# Redesigning a nanobody against a bacterial hydrolase domain protein

The starting design is a nanobody modelled against a bacterial 3-keto-disaccharide hydrolase domain-containing protein.

Target sequence: MKNNLILALALTILGWSAVMAQPGQRKIPLNSLDGLLPVKAEVSAENYLGKPCIRVVDSGMSTNGLEVARAQIKDLRFHNGSIELELAAKPLSTAGELARGFVGIAFRIADDESRFECIYLRPANGRAEEQVRRNHSVQYYSYPDYPWYRSRKETPGKYESYVDLVAGEWTKVRIEVQGDKARLYVNGATHPTLIVNDLKHGPDLAGALGLWIGYGTDAHFANLVVTPKD

Starting nanobody: EVQLVESGGGLVQPGRSLTLSCAASGFSFRLYRMGWYRQAPGKQRELVAAIINDFPDYADSVKGRFTISRDNAKNSIYLQMNSLRPEDTALYYCALKPGDDDDYDPFKNLYWGQGTQVTVSS

Computed backbone of the complex, before any changes:
Amino acid sequence: MKNNLILALALTILGWSAVMAQPGQRKIPLNSLDGLLPVKAEVSAENYLGKPCIRVVDSGMSTNGLEVARAQIKDLRFHNGSIELELAAKPLSTAGELARGFVGIAFRIADDESRFECIYLRPANGRAEEQVRRNHSVQYYSYPDYPWYRSRKETPGKYESYVDLVAGEWTKVRIEVQGDKARLYVNGATHPTLIVNDLKHGPDLAGALGLWIGYGTDAHFANLVVTPKD
Amino acid sequence: EVQLVESGGGLVQPGRSLTLSCAASGFSFRLYRMGWYRQAPGKQRELVAAIINDFPDYADSVKGRFTISRDNAKNSIYLQMNSLRPEDTALYYCALKPGDDDDYDPFKNLYWGQGTQVTVSS
Repeated sequence: MKNNLILALALTILGWSAVMAQPGQRKIPLNSLDGLLPVKAEVSAENYLGKPCIRVVDSGMSTNGLEVARAQIKDLRFHNGSIELELAAKPLSTAGELARGFVGIAFRIADDESRFECIYLRPANGRAEEQVRRNHSVQYYSYPDYPWYRSRKETPGKYESYVDLVAGEWTKVRIEVQGDKARLYVNGATHPTLIVNDLKHGPDLAGALGLWIGYGTDAHFANLVVTPKD
Repeated sequence: EVQLVESGGGLVQPGRSLTLSCAASGFSFRLYRMGWYRQAPGKQRELVAAIINDFPDYADSVKGRFTISRDNAKNSIYLQMNSLRPEDTALYYCALKPGDDDDYDPFKNLYWGQGTQVTVSS
């Protein structure tokens, strides 16, 4: 990080601070529907637990239980870089016993929406007493060919991990993507909660981002920051 | 209410084939794990094959001989049983597991059909 020392020295000498935006960075507060495209989702602007945000809920139009629903970011193509946001999710009150508040980011979404990568949380699992459920607190899947149930059968444990989560509360998320690798950081941790070394669609694709939800989810998203790094 | 109706069982000679069908009603989601289980007289019920969407899984004893498939438009699953052996004789049950399955127990949280008898005998 080339400028941290210079910035620190400037702050010391002049007694003021400056926050330098990264080149190409997009800051999307998610406090209105501007720039969002619902995909099989109902999307609304709300204030949730003191934070302006958007709410995403399944519209009931999905016929595919893997893809489900999302709010897609218009006019953004992402290849490599950092994706940061805050999210809060819980099962809908009408959802079945196995709903987990599935919430995350779909990235490198193809223009025809036929494929994407997804890293997501299961907030209801974060404090479960059953150890197997805890181990499924965060997951990676690749739509459509590498869903969670294939990964668990073929490579148990490889694409999922434990992290403490509370359903319905805000969680900070950072996803670093480079080539065919991704790392998930939760709540400001310096070490990754989940490491993916082999994103299934390969290293070279670029595509859209989506605020993704799974079945039976009531989710809120805020303060998205996307920092490209080719 | 979830209902599962099996059909296609019968008496068949060793080496022959049968197709079992299971029609499900009373739900609208297509990600549910569905499967075939069997129980021979005096034995415990065992998993034969399961499918989620397009991803099948098989017991070792039936791999290469049995094929599970799913028709989401008909809300049905099928079990194509080839090269049948006397030890495949059992009551075959269709089962459905609602929702996302977070545990490894293939027998928990299941709705069961009534079963269809398969007898492999000369």

Numbering runs sequentially along each chain, without an antibody scheme. Every structure and outcome here comes from calculation, not from measurement.

In the binder's CDR1 loop, L31 rests on target G65 and L66. In CDR2, I52 and F55 meet target Y149, while D57 pairs with target K153. The acidic CDR3 faces a basic site, where its D102 forms salt bridges with target R100, R122 and R152.

## L31W/G99L/D102E

Binder L31 touches target G65 and L66, G99 grazes target L98, and D102 holds the arginines. What happens when all three grow?

Prediction: The variant is predicted to bind worse and is dropped. W31 and L99 reach target W148, but E102 loses the salt bridges and sits near target E130. Lost pairing and charge repulsion may outweigh the added packing.

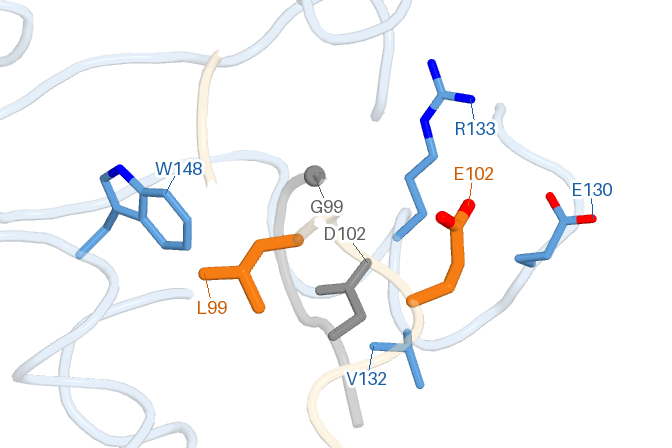
D102E and G99L near target E130, R133 and W148, with old side chains gray, new ones orange and target residues blue. These views use one predicted model apiece and draw its polar contacts as dashes; a bond that most other predictions lack is treated as absent in the text.

## I52F

Binder I52 lies against target Y149. How does an aromatic ring fare here?

Prediction: The calculation finds little difference, so I52 stays. F52 adds contact with target W148 and a backbone hydrogen bond to target Y149, without evident benefit.

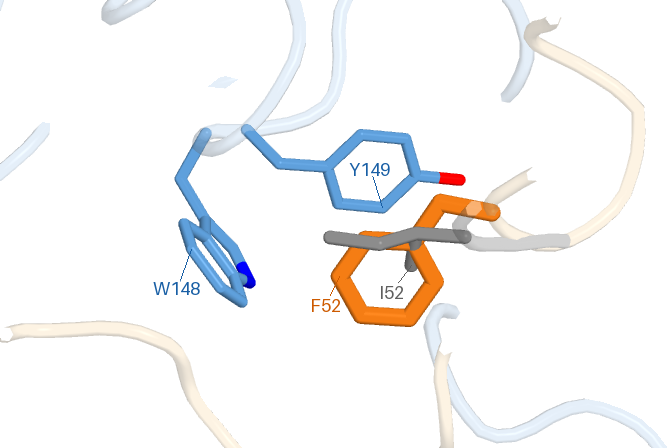
I52F beside target W148 and Y149.

## F55Y

Binder F55 rests on target Y149, R150 and K153. What does adding a hydroxyl do?

Prediction: This variant is predicted to bind better and becomes the current lead. Y55 keeps the ring's contacts and hydrogen-bonds to target E154, while binder N53 gains a hydrogen bond to target Y149. The likely advantage is polar contact added without sacrificing packing.

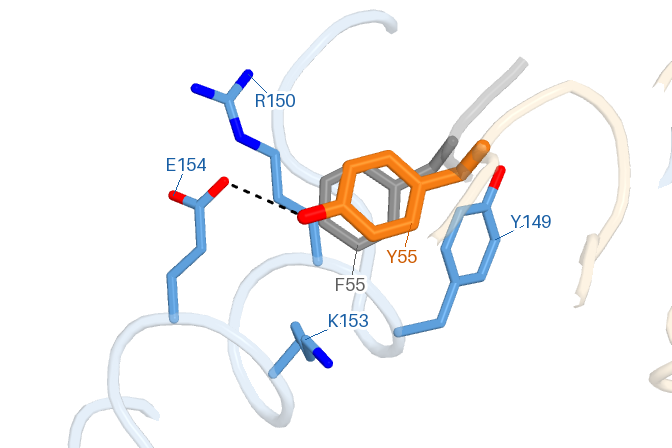
F55Y among target Y149, R150, K153 and E154.

## P98H/D101V/Y104D

Binder P98 has no steady partner, D101 touches target W148 and R152, and Y104 leans on that arginine. What follows from replacing them?

Prediction: The variant performs about the same in silico and is not kept. H98 grazes target E97, V101 meets target L98, and D104 has no lasting contact. Gains and losses may cancel.

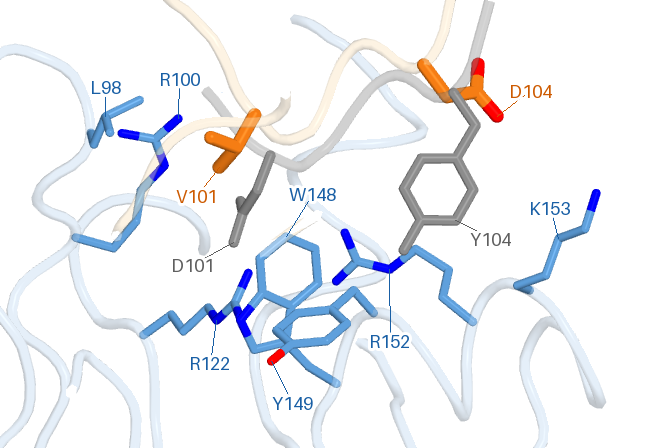
D101V and Y104D near target L98, W148 and R152.

## I52V/N53R/D102Y

Binder I52 and N53 contact target Y149, and D102 pairs with the target's arginines. How does this combination compare?

Prediction: It is strongly disfavored by the calculation, which yields no reliable pose. Removing an acid and adding an arginine may suit this basic surface poorly, but no single edit can be blamed.

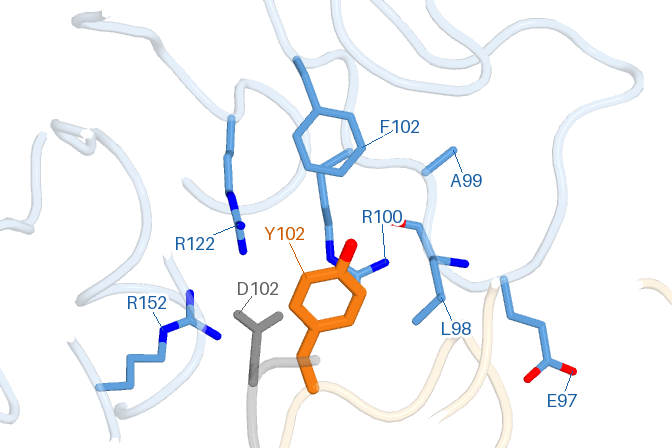
D102Y overlaid on the earlier pose, near target R100, R122 and R152.

## L31F/N53G/D100E

Binder L31 sits on target G65 and L66, N53 hydrogen-bonds to target Y149, and D100 skims target L98 and R100. What does resizing them do?

Prediction: Computed binding is essentially unchanged, and the current lead stays. In a shifted pose, F31 packs more broadly and E100 pairs with target R122. Binder D102 loses that arginine and G53 lacks the hydrogen bond, suggesting an even trade.

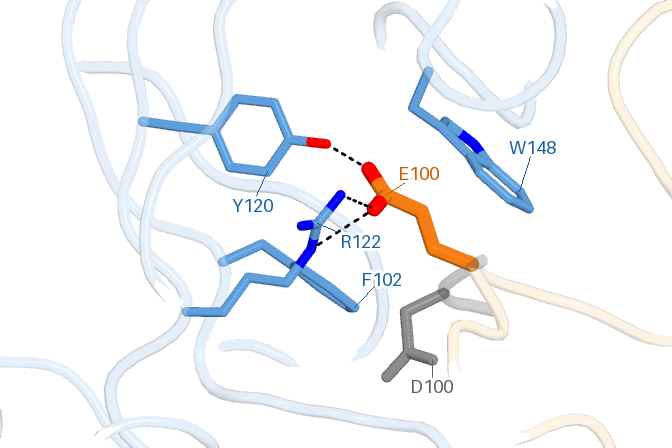
D100E with target F102, Y120, R122 and W148.

## Y55D/D100P/D102G

Binder Y55 packs against the target and bonds to its E154, D100 makes glancing contacts, and D102 engages the arginines. What is the effect of these replacements?

Prediction: The variant underperforms in silico. The pose moves and P100 settles against target F102, R122 and W148. That probably cannot repay the loss of Y55's packing and D102's salt bridges.

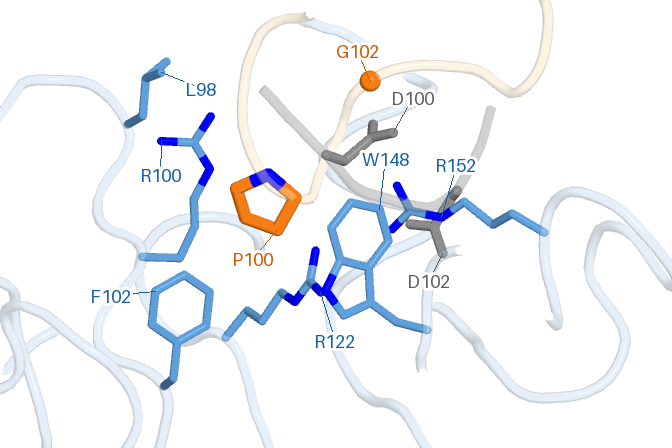
D100P and D102G near target F102, R122, W148 and R152.

## L31A/Y55V/G99R

Binder L31 touches target G65 and L66, Y55 covers target Y149, R150 and K153, and G99 brushes target L98. What if the first two shrink and the third turns positive?

Prediction: It is predicted to bind far worse, with no dependable placement. Reduced packing and repulsion from the target's arginines are both plausible causes.

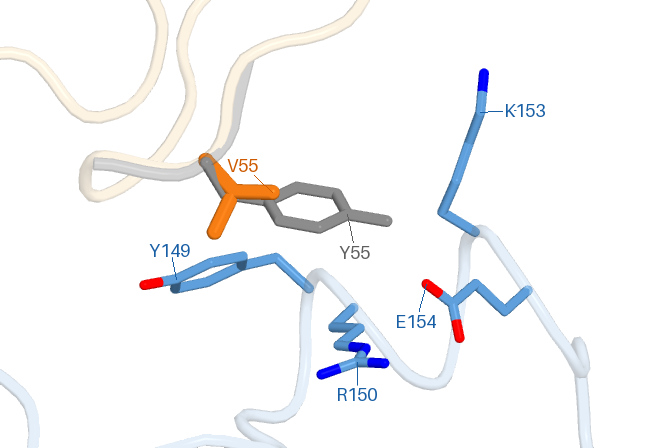
Y55V overlaid on the earlier pose, beside target Y149, R150, K153 and E154.

## N53A/D100I/D101Q

Binder N53 bonds to target Y149, D100 skims target L98 and R100, and D101 contacts target W148 and R152. How does a less polar set fare?

Prediction: The calculation heavily disfavors it and cannot place it confidently. Losing negative charge might matter, though there are no contacts to confirm this.

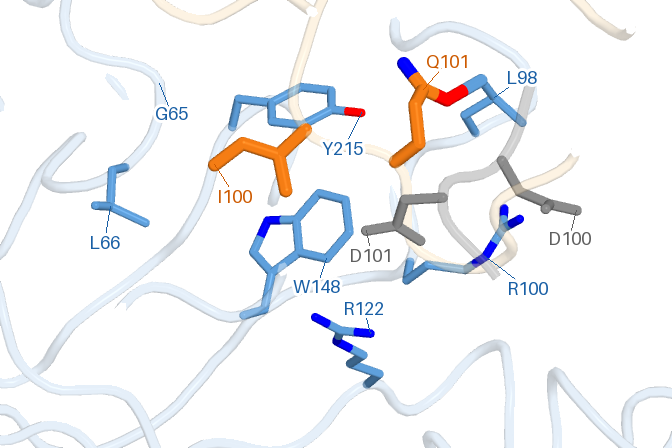
D100I and D101Q with target L98, R100, R122 and W148.

## F29S/G99D/D100Y

Binder F29 has no steady contact, while G99 and D100 lightly touch target L98. What comes of these edits?

Prediction: The variant is favored by the calculation and becomes the current lead. D99 packs against target L98 and Y100 against target W148, while S29 remains unengaged. Moving the acid preserves the loop's charge while offering tryptophan an aromatic partner, which may explain the joint gain.

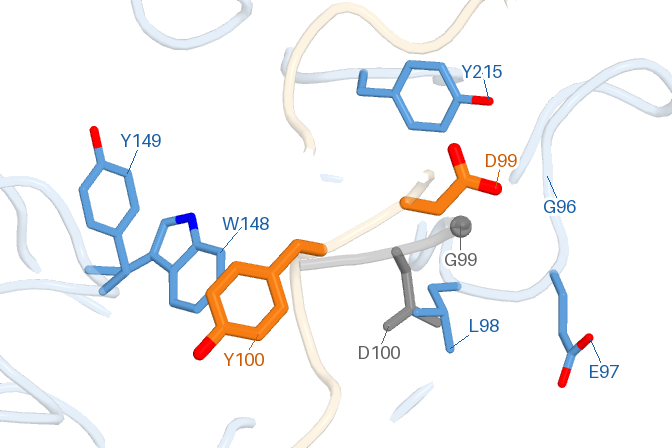
G99D and D100Y near target L98 and W148.

## R30S/D102Y/K108Y

Binder R30 pairs with target D58, D102 holds the arginines and target N125 and H136, and K108 has no steady partner. What if all three lose their charge?

Prediction: Binding is predicted to be worse. The pose shifts, S30 bonds to target T63, and Y108 stays free. Y102 meets target E67, F102 and W148, probably an inadequate exchange for the aspartate's polar network.

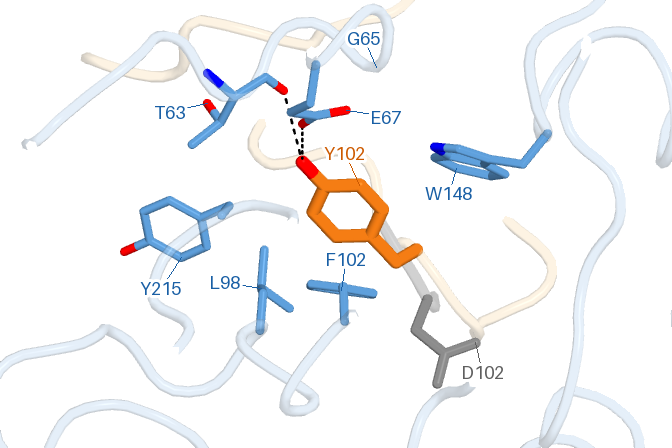
D102Y near target E67, F102 and W148.

## N53L

Binder N53 hydrogen-bonds to target Y149. How does a nonpolar side chain of similar size compare?

Prediction: It underperforms the current lead in silico. L53 touches target L66 instead, suggesting that the hydrogen bond is worth more here than the new packing.

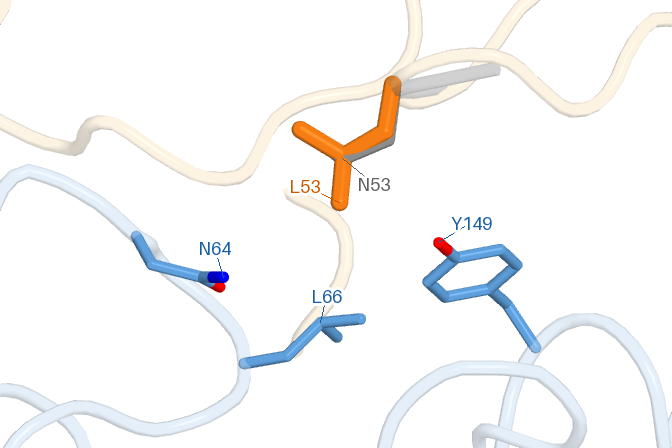
N53L with target N64, L66 and Y149.

## Y55H

Binder Y55 lies along target Y149, R150 and K153 and bonds to target E154. What happens with a different polar ring?

Prediction: This variant is predicted to bind far worse. H55 bonds to the backbone of target D145 and touches target P147, Y149 and R150, but loses K153 and E154. Histidine is probably too short to span the same patch.

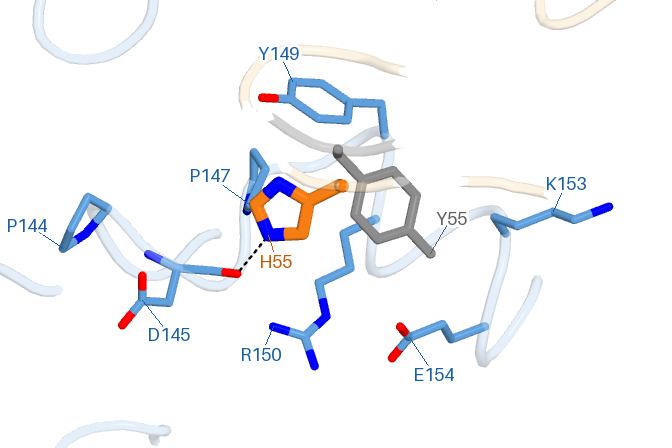
Y55H among target D145, P147, Y149, K153 and E154.

## N53D/Y55F/D101E

Binder N53 bonds to target Y149, Y55 bonds to target E154, and D101 now pairs with target R122. What do three conservative edits do?

Prediction: Together they are sharply disfavored by the calculation. D53 and E101 keep those partners, but F55 cannot bond to target E154, and binder D102 loses target R122 and N125. These polar losses may add up.

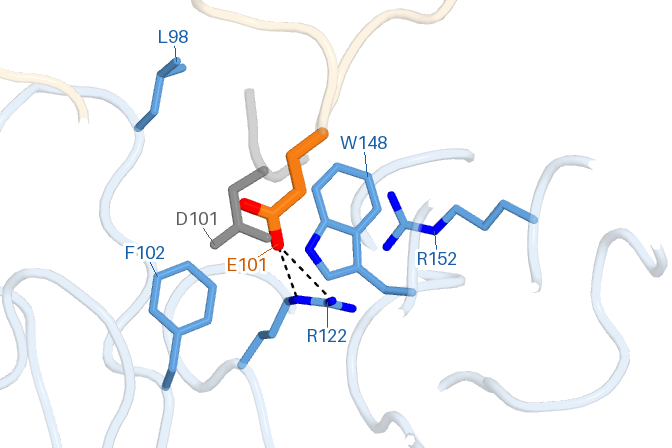
D101E beside target F102, R122, W148 and R152.

## D102Y/D103I/L110S

Binder D102 engages the arginines and target N125 and H136, D103 grazes target L98, and L110 has no steady contact. How does this set perform?

Prediction: It outperforms the current lead in silico and replaces it. In a shifted pose, Y102 bonds to target E130 and touches target V132, I103 meets target W148, and S110 stays free.

Binder D101 now pairs with target R100 and R133 and bonds to target N125 and H136, while binder D99 also pairs with target R100. Neighboring acids thus inherit much of D102's role, which may explain why this set differs from the earlier ones containing D102Y.

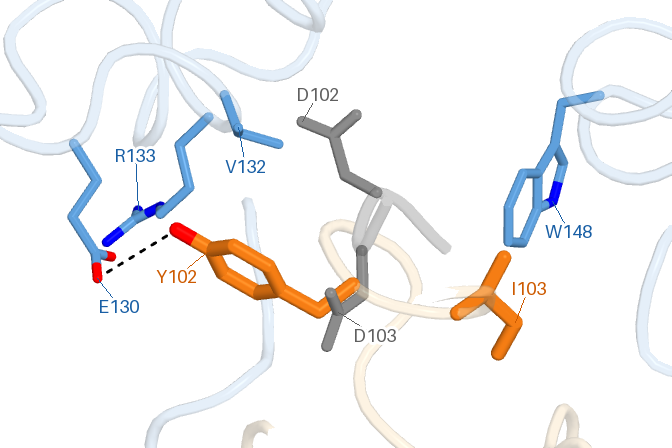
D102Y and D103I with target E130, V132, R133 and W148.

## R30S/D57T/D101E

Binder R30 contacts target S62 and Y215, D57 pairs with target K153, and D101 occupies the basic site. What results from changing all three loops?

Prediction: The variant is disfavored by the calculation. S30 disengages and T57 only brushes target K153. E101 keeps its salt bridge to target R100 but loses the bonds to target N125 and H136, perhaps because it is too long. Any of these losses could contribute.

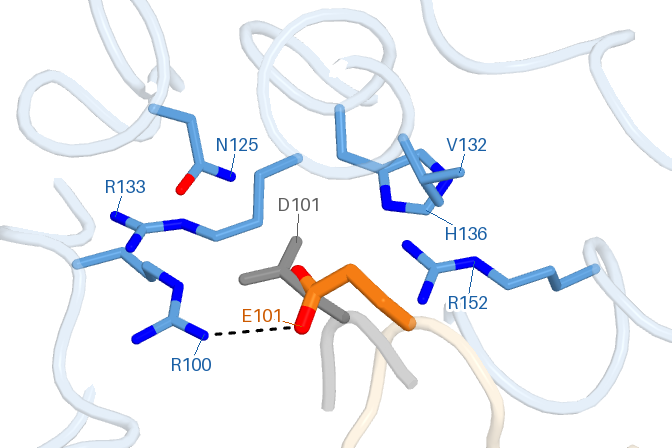
D101E near target R100, N125, R133 and H136.

## N53V/Y100N/Y102S

Binder N53 bonds to target Y149, Y100 nestles among target L98, R100, F102, R122 and W148, and Y102 meets target E130 and V132. How do these substitutions fare?

Prediction: Much worse binding is predicted. The pose shifts, V53 touches target Y149 without a hydrogen bond, N100 merely grazes target R152, and S102 disengages. Losing both rings is a likely contributor.

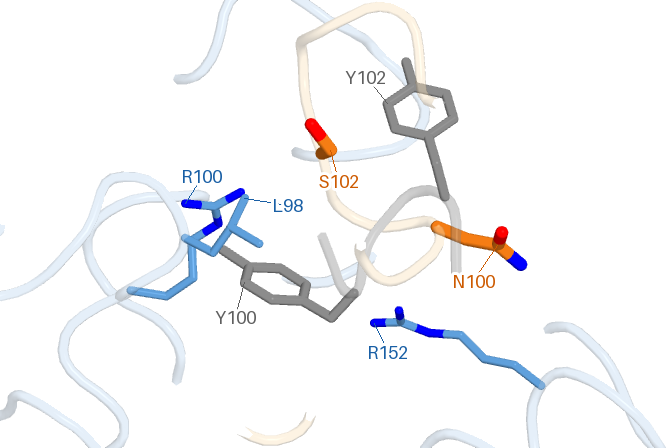
Y100N and Y102S with target L98, R100 and R152.

## The resulting design

The best design overall carries F29S/F55Y/G99D/D100Y/D102Y/D103I/L110S. It is predicted to bind far better than the start, with a confidently modelled interface.

Final nanobody: EVQLVESGGGLVQPGRSLTLSCAASGFSSRLYRMGWYRQAPGKQRELVAAIINDYPDYADSVKGRFTISRDNAKNSIYLQMNSLRPEDTALYYCALKPDYDYIYDPFKNSYWGQGTQVTVSS

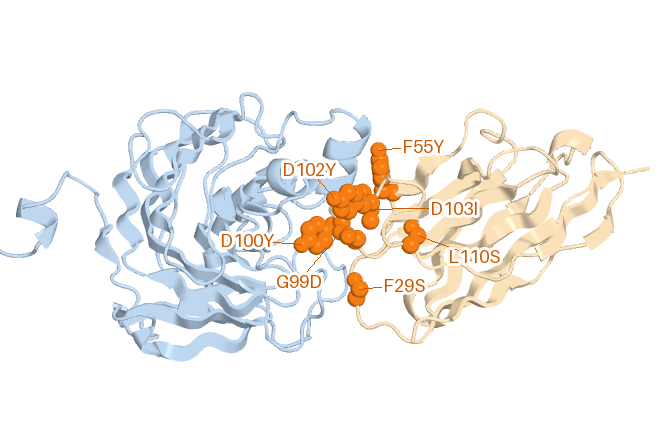
The final complex, with the target pale blue, the binder pale orange and side chains that differ from the start as orange spheres.

## What this target wants from a binder

Along the target's Y149 to E154 stretch, the predictions favor binder Y55, for its ring and hydroxyl, and a hydrogen-bonding N53. Single edits support both, although glycine at 53 is tolerated in one combination. Binder L31 and I52 supply nonpolar packing, while R30 and D57 add polar contacts.

In CDR3, where the evidence comes from combined edits, the predictions favor an aspartate reaching target R100, N125 and H136, from binder position 102 or 101 depending on the pose. In the best design, binder D99 adds a salt bridge, Y100 and I103 cover target W148, and Y102 meets target E130.

The predictions disfavor smaller side chains at binder position 55, leucine at 53, and combinations that introduce arginine, remove both tyrosines at 100 and 102, or replace the central aspartate without another taking over its site.